Side-chain replacements in an antibody Fv modelled against a Solirubrobacter ester cyclase

The target is an ester cyclase from Solirubrobacter, possibly a single domain of it: MTNTALVHRYLEAWNTGDLDAFDALIAPDYVNHSPGLPDPQPGPEGLKPIVAAMRRDTPDLRFELLRIVDGGDHVCVHTRVHPFNALQMQIERIHDDQIAEHWRVTQP

The starting heavy and light variable domains, each numbered sequentially, are: VH: QVQLQQSAAELARPGASVKMSCKASGYTFTSYVIHWVKQRPGQGLEWIGYIDPRNGETEYNQNFKDKTTLTADKSSSTAYMQLNSLTSEDSAVYYCARPTTNQILGYWGQGTLVTVSA VL: DIVLTQSPASLAVSLGQRATISCRASESVSTDVYFGMNWFQQTPGQPPKLLIYGASNLASGVPARFSGSGSGTDFSLNIHPMEEDDTAMYFCQQRRIDTITFGGGTKLEIK

Folding the sequences together gives this model.
């Protein structure tokens, strides 16, 4: 799977709330440096509660992909977050066709 | 312009129930949850819970779980909170609030004063 | 639940001077913009107004004389210079995925 295809699948899982999809997309030792929780669980189980909570707060939450910069082992992703019309930049470290680390900055 | 317009003050007796409203305008009502917050006179703020107006799903602070019922009406873009079995401890201003782009309670209604007196 | 303890409970500050309000959390709170420490201003008879989000980011329309700082369990709101319109109650508020709690409030007035 290409890094671009992985990012598209990741955003689709967010946009549809398909939490089970993250089991294939997120590394078992995944680290989220921007979680909103102290000491999040590693792997998909650390991410799923965040996705569920954000979609509960904002039922129409949707990440629109604007740009991908594929650096091989790291991917920079630029999105527009609906319905907020906010801009977000994130870096995803890729290992064995899975997202292994995540850093995020969000701008209104 | 996002606005949350709350219903008028309520005067009630102990043991009664009251139902207040929060009418939303200036945005798509189903795009955000509505939170409710209690403030006793001269005191701090206490989170009650929220409702997802799309499907009626709710989350409650455990201290309010048996006290409150949250509902929403999509056709009127209005959220409601009912307080049951009123006591003097329920005398407060009750706010509805909506998240901002950063999931923070940045849009607030003007509050509904509930006074419970014998 | 995360308990937020504000200090002082009441503070009087001369016009033009610095006001500093502290918020201590019982557990670590993020500085993230989604799930972090926020500050609200409330004038009498008005709803709360967002001042600071994610510990240090100014909300839209908030004057630069307001600033926030801190990380972990210790957070501060600073107002410098103090102006007459700043007489209000101030609350810290944490937002985690699963919880929202507020500090007990700090009453700020002109000396």
């Amino acid at each position: 799977m290409t890094n671009t295809a992985l990012v598209h699948r990741y955003l689709e899982a967010w946009n549809t709330g398909d939490l089970d999809a993250f089991d294939a997309l997120i590394a078992p030792d995944y680290v989220n440096h921007s979680p909103g929780l102290p000491d999040p669980q590693p792997g998909p189980e650390g991410l799923k509660p965040i996705v569920a909570a954000m979609r509960r707060d904002t039922p129409d939450l949707r990440f629109e992909l604007l740009r991908i910069v594929d650096g091989g082992d790291h991917v920079c992703v630029h999105t527009r977050v609906h319905p907020f019309n906010a801009l977000q930049m994130q870096i995803e470290r890729i290992h064995d066709d899975q997202i292994a680390e995540h850093w995020r900055v969000t701008q209104p | 312009q996002v606005q949350l317009q709350q219903s008028a003050a309520e005067l009630a007796r102990p043991g009664a129930s009251v139902k207040m409203s929060c009418k939303a305008s200036g945005y798509t009502f189903t795009s955000y949850v509505i939170h409710w917050v209690k403030q006793r006179p001269g005191q701090g703020l206490e989170w009650i819970g929220y409702i997802d107006p799309r499907n009626g799903e709710t989350e409650y602070n455990q201290n309010f779980k048996d006290k409150t019922t949250l509902t929403a009406d999509k056709s009127s873009s209005t959220a409601y909170m009912q307080l049951n079995s009123l006591t003097s401890e329920d005398s407060a201003v009750y706010y509805c609030a909506r998240p901002t782009t950063n999931q923070i309670l940045g849009y607030w209604g003007q509050g509904t004063l509930v006074t419970v007196s014998a | 639940d995360i308990v937020l303890t504000q200090s002082p409970a009441s503070l009087a500050v001369s016009l033009g001077q610095r006001a500093t309000i502290s918020c201590r959390a019982s557990e670590s709170v993020s500085t993230d913009v989604y799930f972090g420490m926020n500050w609200f201003q409330q004038t009498p008879g008005q709803p709360p107004k967002l001042l600071i989000y994610g510990a240090s980011n100014l909300a839209s329309g908030v004057p630069a004389r307001f600033s926030g700082s801190g990380s972990g369990t210790d957070f501060s709101l600073n107002i410098h210079p103090m102006e007459e319109d700043d007489t209000a109650m101030y609350f810290c508020q944490q937002r985690r995925i699963d919880t929202i709690t507020f500090g007990g409030g700090t009453k700020l007035e002109i000396k």

All structures and outcomes come from computational prediction and assessment of the interface, not from measurement.

The first trial is heavy Tyr50Lys/Pro99Leu. Tyr50, in CDR-H2, hydrogen-bonds to and lies against target Arg56, while Pro99, in CDR-H3, only grazes target Asp57. With these replacements applied, predicted binding is enhanced, and the variant becomes the current lead. Lys50 forms a salt bridge with target Asp57, and Leu99 has no lasting contact. Pairing a positive charge with this acidic helix residue may help, although the two replacements are not tested separately.

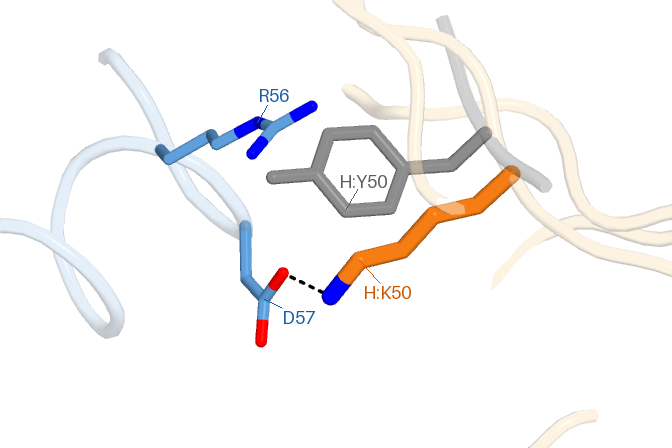
Heavy Tyr50Lys near target Arg56 and Asp57, with the old side chain gray, the new one orange and target residues blue. The close-ups each come from a single predicted structure, whose polar contacts are dashed; some don't hold up in repeat predictions, and the text doesn't count them.

Light Asp32Gly/Tyr34Pro alters CDR-L1, where Asp32 touches target Pro35 and forms a salt bridge with target Arg104, and Tyr34 rests on target Phe84 and Thr106. If this pair is made, the Fv is expected to bind far worse. The pose shifts, Gly32 loses contact and Pro34 scarcely reaches target Met54. Removing both a charge pair and an aromatic ring probably leaves the loop poorly anchored.

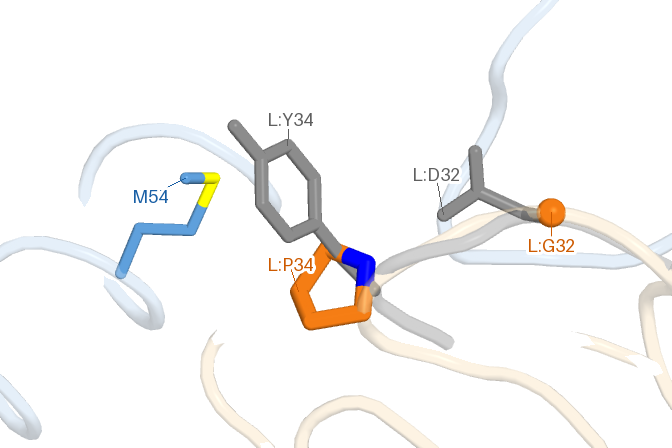
Light Asp32Gly/Tyr34Pro near target Met54, with the old binder overlaid on the new pose.

Heavy Thr100Pro/Thr101Ile/Gln103Pro changes three CDR-H3 residues at target Phe84, which Thr100 brushes and the other two lie against. Once these are introduced, the modelled interaction strengthens, and this design becomes the current lead. Pro100 packs against target Phe84, while Ile101 contacts target Met54, Asp57 and Phe84 and makes a backbone hydrogen bond to Asp57. Pro103 makes no steady contact, but heavy Asn102 and Leu105 now reach target Phe84, and heavy Ile104 reaches target Pro108. Better coverage of this nonpolar patch appears to outweigh the loss of the heavy Lys50 salt bridge.

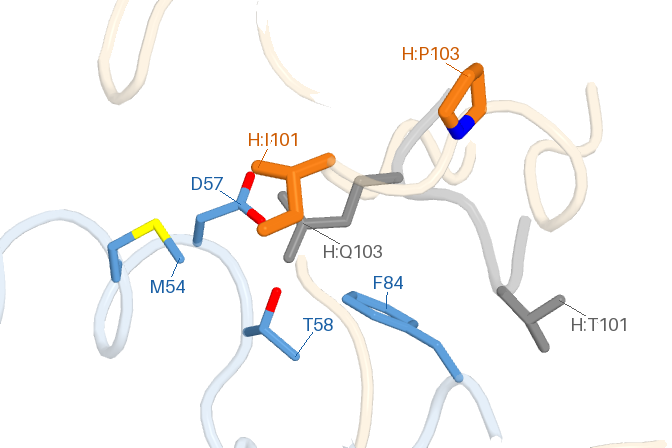
Heavy Thr101Ile/Gln103Pro near target Met54, Asp57 and Phe84, with the old binder overlaid on the new pose.

The next trial combines heavy Asn102Leu with light Asp98Asn. Asn102 lies on target Phe84, and Asp98, in CDR-L3, has no stable partner. This combination seems to hurt predicted binding. Leu102 contacts target Phe84 and Pro108, and Asn98 hydrogen-bonds to target Arg56. These added contacts do not explain the decline, though removing a negative charge near an arginine may contribute.

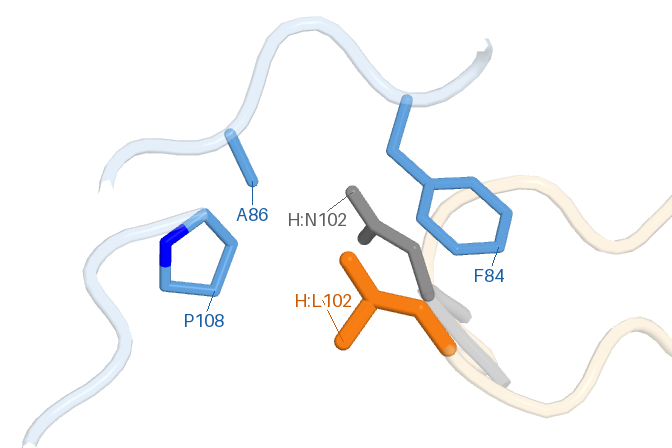
Heavy Asn102Leu near target Phe84, Ala86 and Pro108.

Heavy Lys50Tyr/Asn102Leu is then paired with light Asn57Tyr in CDR-L2. Of the three original residues, only Asn102 holds a steady contact, with target Phe84. The computed result is that binding deteriorates. The restored Tyr50 only skims target Arg56, Leu102 stays on target Phe84, and Tyr57 meets target Pro108. The contacts offer no clear cause, but Lys50 may be useful even without a persistent salt bridge.

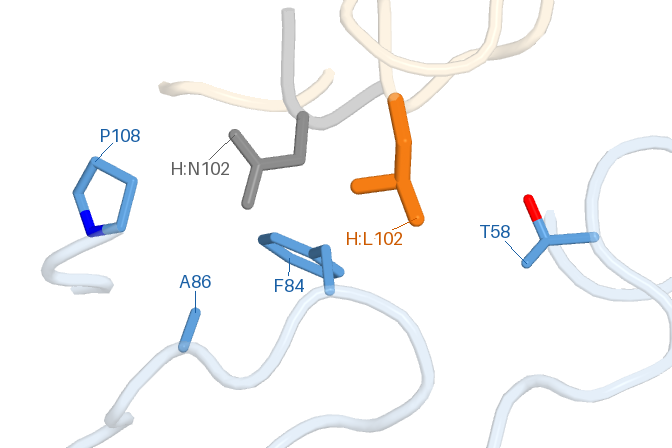
Heavy Asn102Leu near target Thr58, Phe84 and Pro108.

Heavy Asn102Leu/Leu105Arg replaces two residues that both lie against target Phe84. With this pair applied, binding is presumably enhanced, and the variant becomes the current lead. Leu102 spans target Phe84 and Pro108, while Arg105 keeps the Phe84 contact and hydrogen-bonds to its backbone. Light Tyr34 also gains contact with target Met54 and a hydrogen bond to target Gln88. Arginine plausibly suits this site because its long stem can pack while its tip donates a hydrogen bond. Since Leu102 also appears in two less favorable variants, its effect cannot be separated from that of its partners.

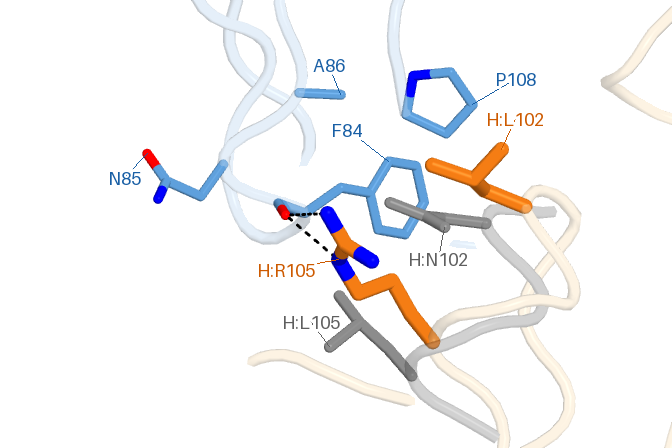
Heavy Asn102Leu/Leu105Arg near target Phe84, Asn85 and Pro108.

In heavy Ser31Arg with light Val29Leu, the outgoing Ser31 of CDR-H1 hydrogen-bonds to target Asp60 and packs against Asp60 and Pro83, while Val29 just reaches target Pro38. If both replacements are made, the Fv is predicted to bind worse. Arg31 forms a salt bridge with target Asp60 but gives up the packing, and Leu29 remains marginal. An exposed charge pair may be a poor exchange for the close fit of serine.

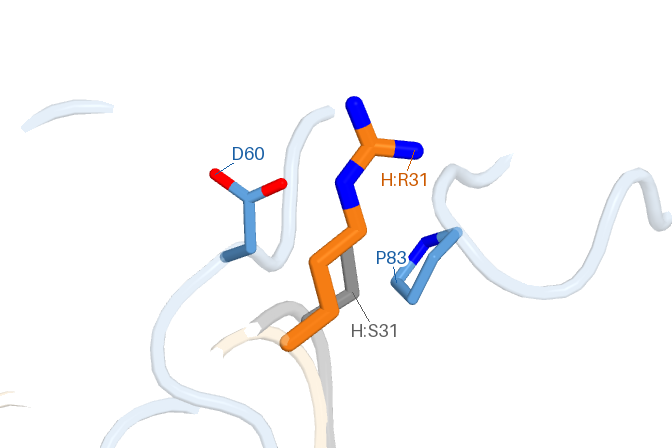
Heavy Ser31Arg near target Asp60 and Pro83.

Light Asn57Tyr/Thr99Ser replaces two residues with no regular target contact. Once it is introduced, the predicted interaction persists essentially unaltered, and the pair is not carried forward. Tyr57 rests on target Pro108, Ser99 remains uninvolved, and light Ile97 gains a backbone hydrogen bond with target Gly36. Heavy Ile101 loses its bond to target Asp57, so gains and losses may cancel.

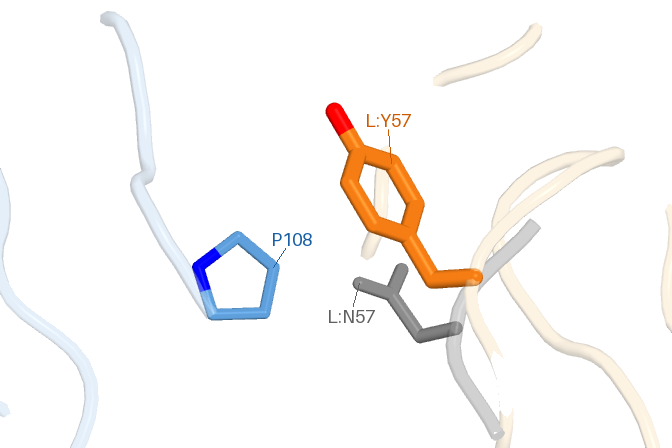
Light Asn57Tyr near target Pro108, with the old binder overlaid on the new pose.

Heavy Ser31His is tried with light Asp32Leu/Phe35Leu. Ser31 contacts target Asp60 and Pro83, Asp32 touches target Gly36 and pairs with target Arg104, and Phe35 covers target Gly36, Leu37 and Met54. The set appears to hurt predicted binding severely. No reliable pose emerges, so new contacts cannot be assigned. Leucine cannot maintain the salt bridge and offers less surface than phenylalanine, either of which could matter.

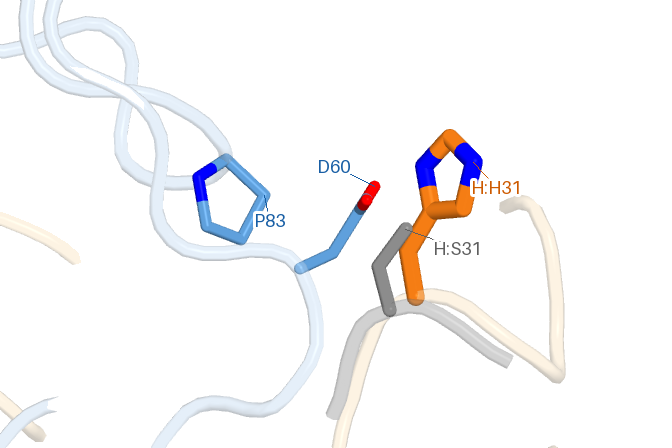
Heavy Ser31His near target Asp60 and Pro83, with the variant placed on the earlier pose.

Heavy Ser31Tyr/Ile104Arg replaces the serine at target Asp60 and Pro83 and the isoleucine on target Pro108. In the model, binding deteriorates. Tyr31 lies against target Pro59 with no bond to Asp60, Arg104 of the heavy chain contacts target Phe84 instead of Pro108, and light Tyr34 loses its bond to target Gln88. Both larger side chains seem unable to keep their predecessors' contacts.

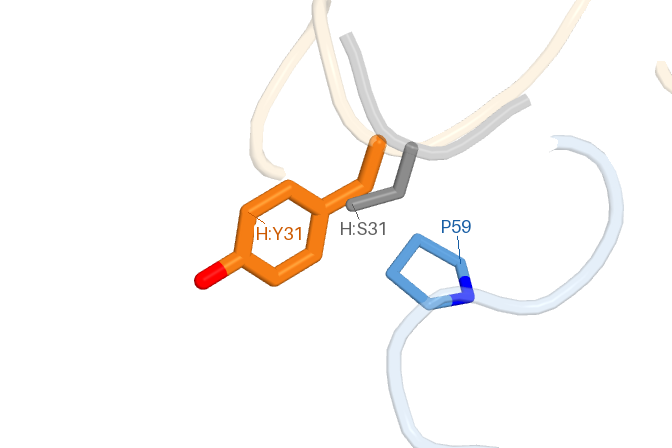
Heavy Ser31Tyr near target Pro59, with the old binder overlaid on the new pose.

Heavy Pro100Ile/Ile101Val returns to CDR-H3, where Pro100 touches target Phe84 and Ile101 contacts target Met54, Asp57 and Phe84. With the pair applied, predicted binding is reduced. Ile100 still meets target Phe84, and Val101 keeps the backbone bond to target Asp57 but no longer reaches Met54. Valine may be one carbon too short, and losing proline may loosen the loop.

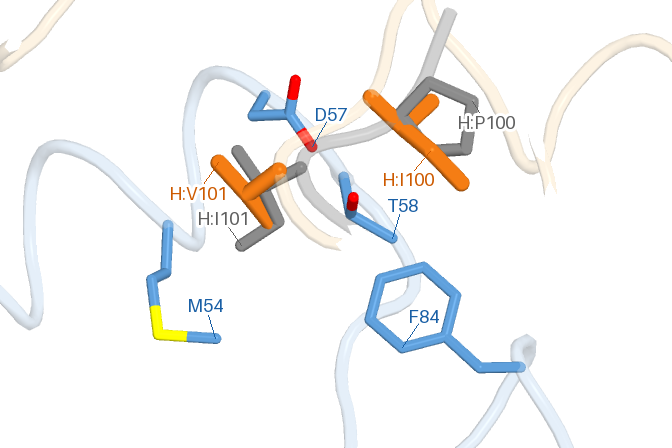
Heavy Pro100Ile/Ile101Val near target Met54, Asp57 and Phe84.

Heavy Ile104Gln is combined with light Tyr34Phe/Asp98Asn. Ile104 rests on target Pro108, and Tyr34 packs against target Met54, Phe84 and Arg104 while hydrogen-bonding to Gln88. In the current lead, Asp98 forms a salt bridge with target Arg56. If these replacements are made, the Fv is expected to bind worse. Gln104 disengages, Phe34 contacts only target Thr106, and Asn98 grazes target Ala53. The loss of nonpolar packing, a hydroxyl and a charge could each contribute.

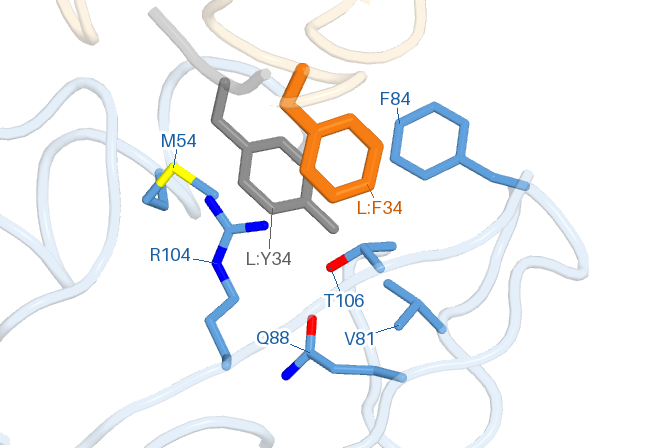
Light Tyr34Phe near target Met54, Phe84, Gln88, Arg104 and Thr106.

The following trial joins heavy Leu99Tyr to light Ser30Arg/Asp32Leu. Leu99 brushes target Asp57, Ser30 hydrogen-bonds to the backbone of target Gly36, and Asp32 touches Gly36 and pairs with target Arg104. Once these are introduced, the predicted interaction weakens sharply. The model finds no dependable pose. Removing an acid and adding a base plausibly makes CDR-L1 a poor match for target Arg104, although the bulk of Tyr99 may also interfere.

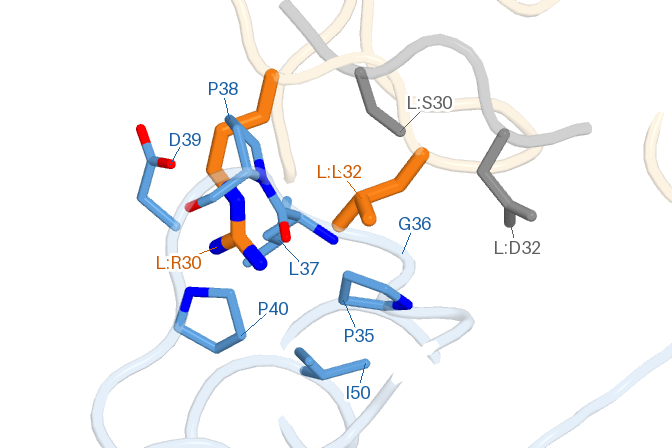
Light Ser30Arg/Asp32Leu near target Pro35, Gly36, Leu37 and Pro38, with the variant placed on the earlier pose.

Heavy Tyr32Phe with light Phe35His alters two aromatic residues. Tyr32 lies on target Pro83 and Phe84, and Phe35 on target Gly36, Leu37 and Met54. This pair seems to hurt computed binding greatly. The Fv adopts a different pose, with Phe32 against target Ile50 and Ala53 and His35 scarcely reaching target Pro35. Polar histidine may suit the Leu37 and Met54 surface poorly, but a role for the lost tyrosine hydroxyl cannot be excluded.

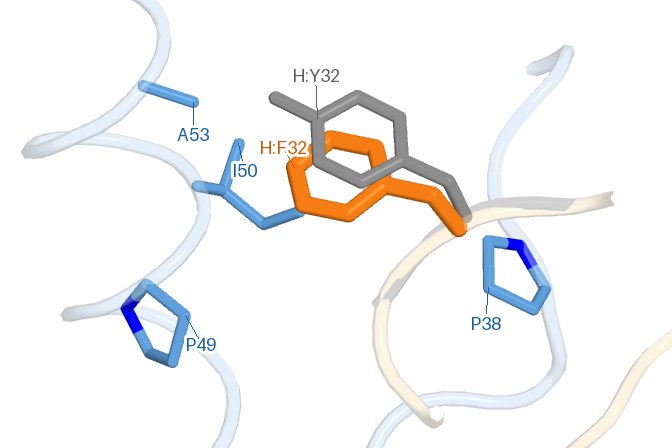
Heavy Tyr32Phe near target Ile50 and Ala53, with the old binder overlaid on the new pose.

Light Asp32Thr/Tyr53Lys/Asp98Gly replaces the partners of target Arg104 and Arg56, together with a framework tyrosine that rests on target Pro108. The prediction is that binding deteriorates drastically. No credible pose is obtained. Removing both acids while adding a lysine probably undermines the charge match with the two target arginines.

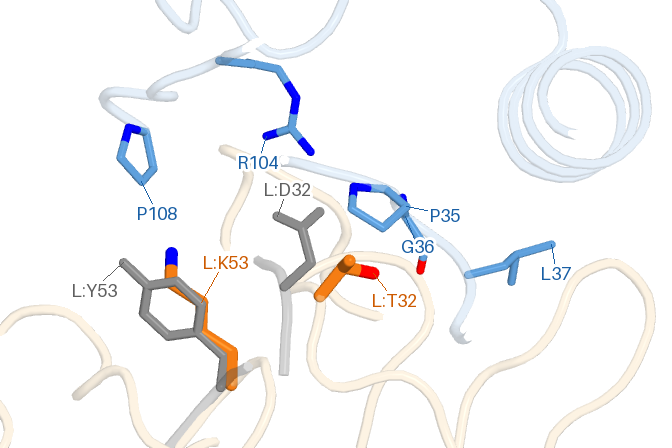
Light Asp32Thr/Tyr53Lys near target Gly36, Arg104 and Pro108, with the variant placed on the earlier pose.

Heavy Pro100Val is paired with light Tyr34Arg. Pro100 touches target Phe84, while Tyr34 contacts target Met54, Phe84, Gln88 and Arg104. With both applied, binding is presumably reduced. The pose shifts, and although Val100 stays on target Phe84, heavy Ile101 loses its bond to target Asp57. Arg34 lies against target Arg104 and Thr106, where repulsion between the two arginines likely compounds the loss of the tyrosine's contacts.

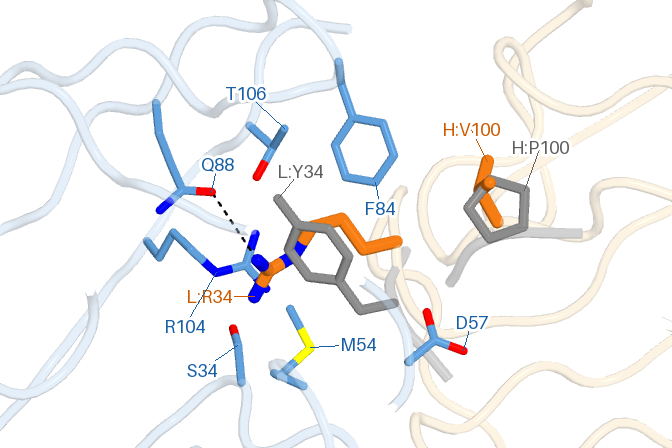
Heavy Pro100Val and light Tyr34Arg near target Met54, Phe84, Arg104 and Thr106.

Heavy Ile104Met with light Asp32Gln replaces the isoleucine on target Pro108 and the aspartate at target Gly36 and Arg104. If this pair is made, the Fv is predicted to bind far worse. Met104 keeps the target Pro108 contact and adds Phe84, whereas Gln32 touches only target Pro35. The missing salt bridge is the likelier cause, since every variant lacking light Asp32 fares much worse, though none changes that residue alone.

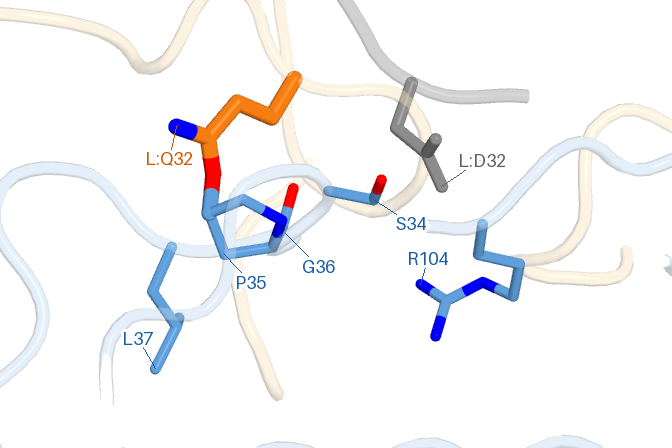
Light Asp32Gln near target Pro35, Gly36 and Arg104.

Heavy Leu102Arg is combined with light Arg95Thr. Leu102 spans target Phe84 and Pro108, and Arg95, in CDR-L3, forms a salt bridge with target Asp57. Once these are introduced, the modelled interaction weakens greatly. Arg102 keeps target Phe84 and hydrogen-bonds to the backbone of target Gln107, but leaves Pro108. Thr95 makes no lasting contact, and heavy Ile101 loses its backbone bond. Target Asp57 thus loses both polar links, which may account for much of the decline.

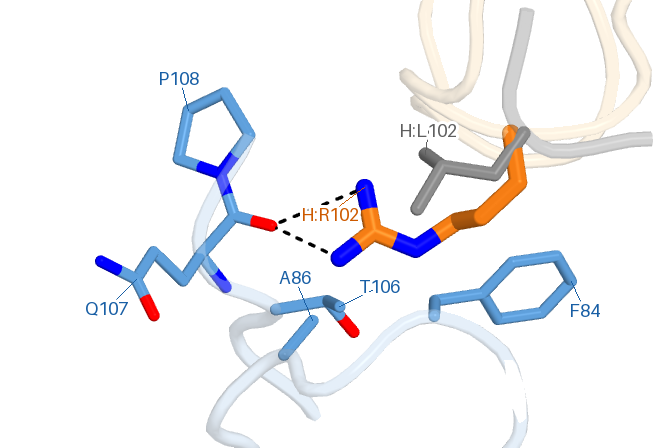
Heavy Leu102Arg near target Phe84, Gln107 and Pro108.

The best design overall carries heavy Tyr50Lys/Pro99Leu/Thr100Pro/Thr101Ile/Asn102Leu/Gln103Pro/Leu105Arg and an unchanged light chain. It has a confidently modelled interface and is predicted to bind far better than the starting Fv.

Its sequences are: VH: QVQLQQSAAELARPGASVKMSCKASGYTFTSYVIHWVKQRPGQGLEWIGKIDPRNGETEYNQNFKDKTTLTADKSSSTAYMQLNSLTSEDSAVYYCARLPILPIRGYWGQGTLVTVSA VL: DIVLTQSPASLAVSLGQRATISCRASESVSTDVYFGMNWFQQTPGQPPKLLIYGASNLASGVPARFSGSGSGTDFSLNIHPMEEDDTAMYFCQQRRIDTITFGGGTKLEIK

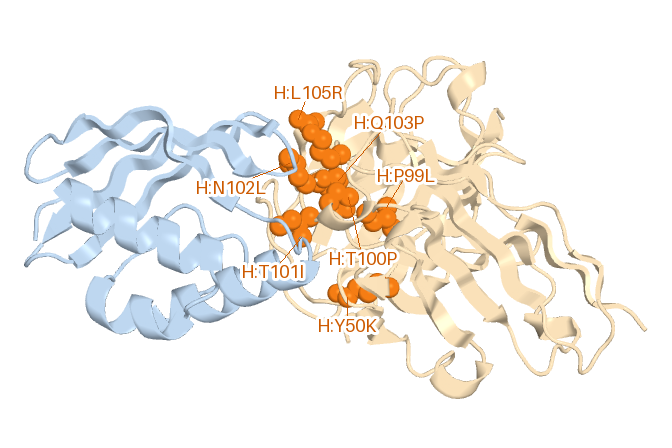
The final complex, with the target pale blue, the binder pale orange and side chains that differ from the start as orange spheres.

The predictions favor nonpolar coverage of target Met54, Phe84 and Pro108 by heavy Pro100, Ile101, Leu102 and Ile104, with heavy Arg105 bonding to the Phe84 backbone. Around that patch they favor complementary charges: light Asp32 for target Arg104, light Arg95 for target Asp57 and light Asp98 for target Arg56. They also favor aromatic residues at heavy Tyr32 and light Phe35, a hydroxyl-bearing ring at light Tyr34 for target Gln88, and the small, polar heavy Ser31 beside target Asp60. Although replacements are only tested in groups, the trends argue against neutralizing those charges, placing a positive residue beside target Arg104, enlarging heavy Ser31, or shortening heavy Ile101.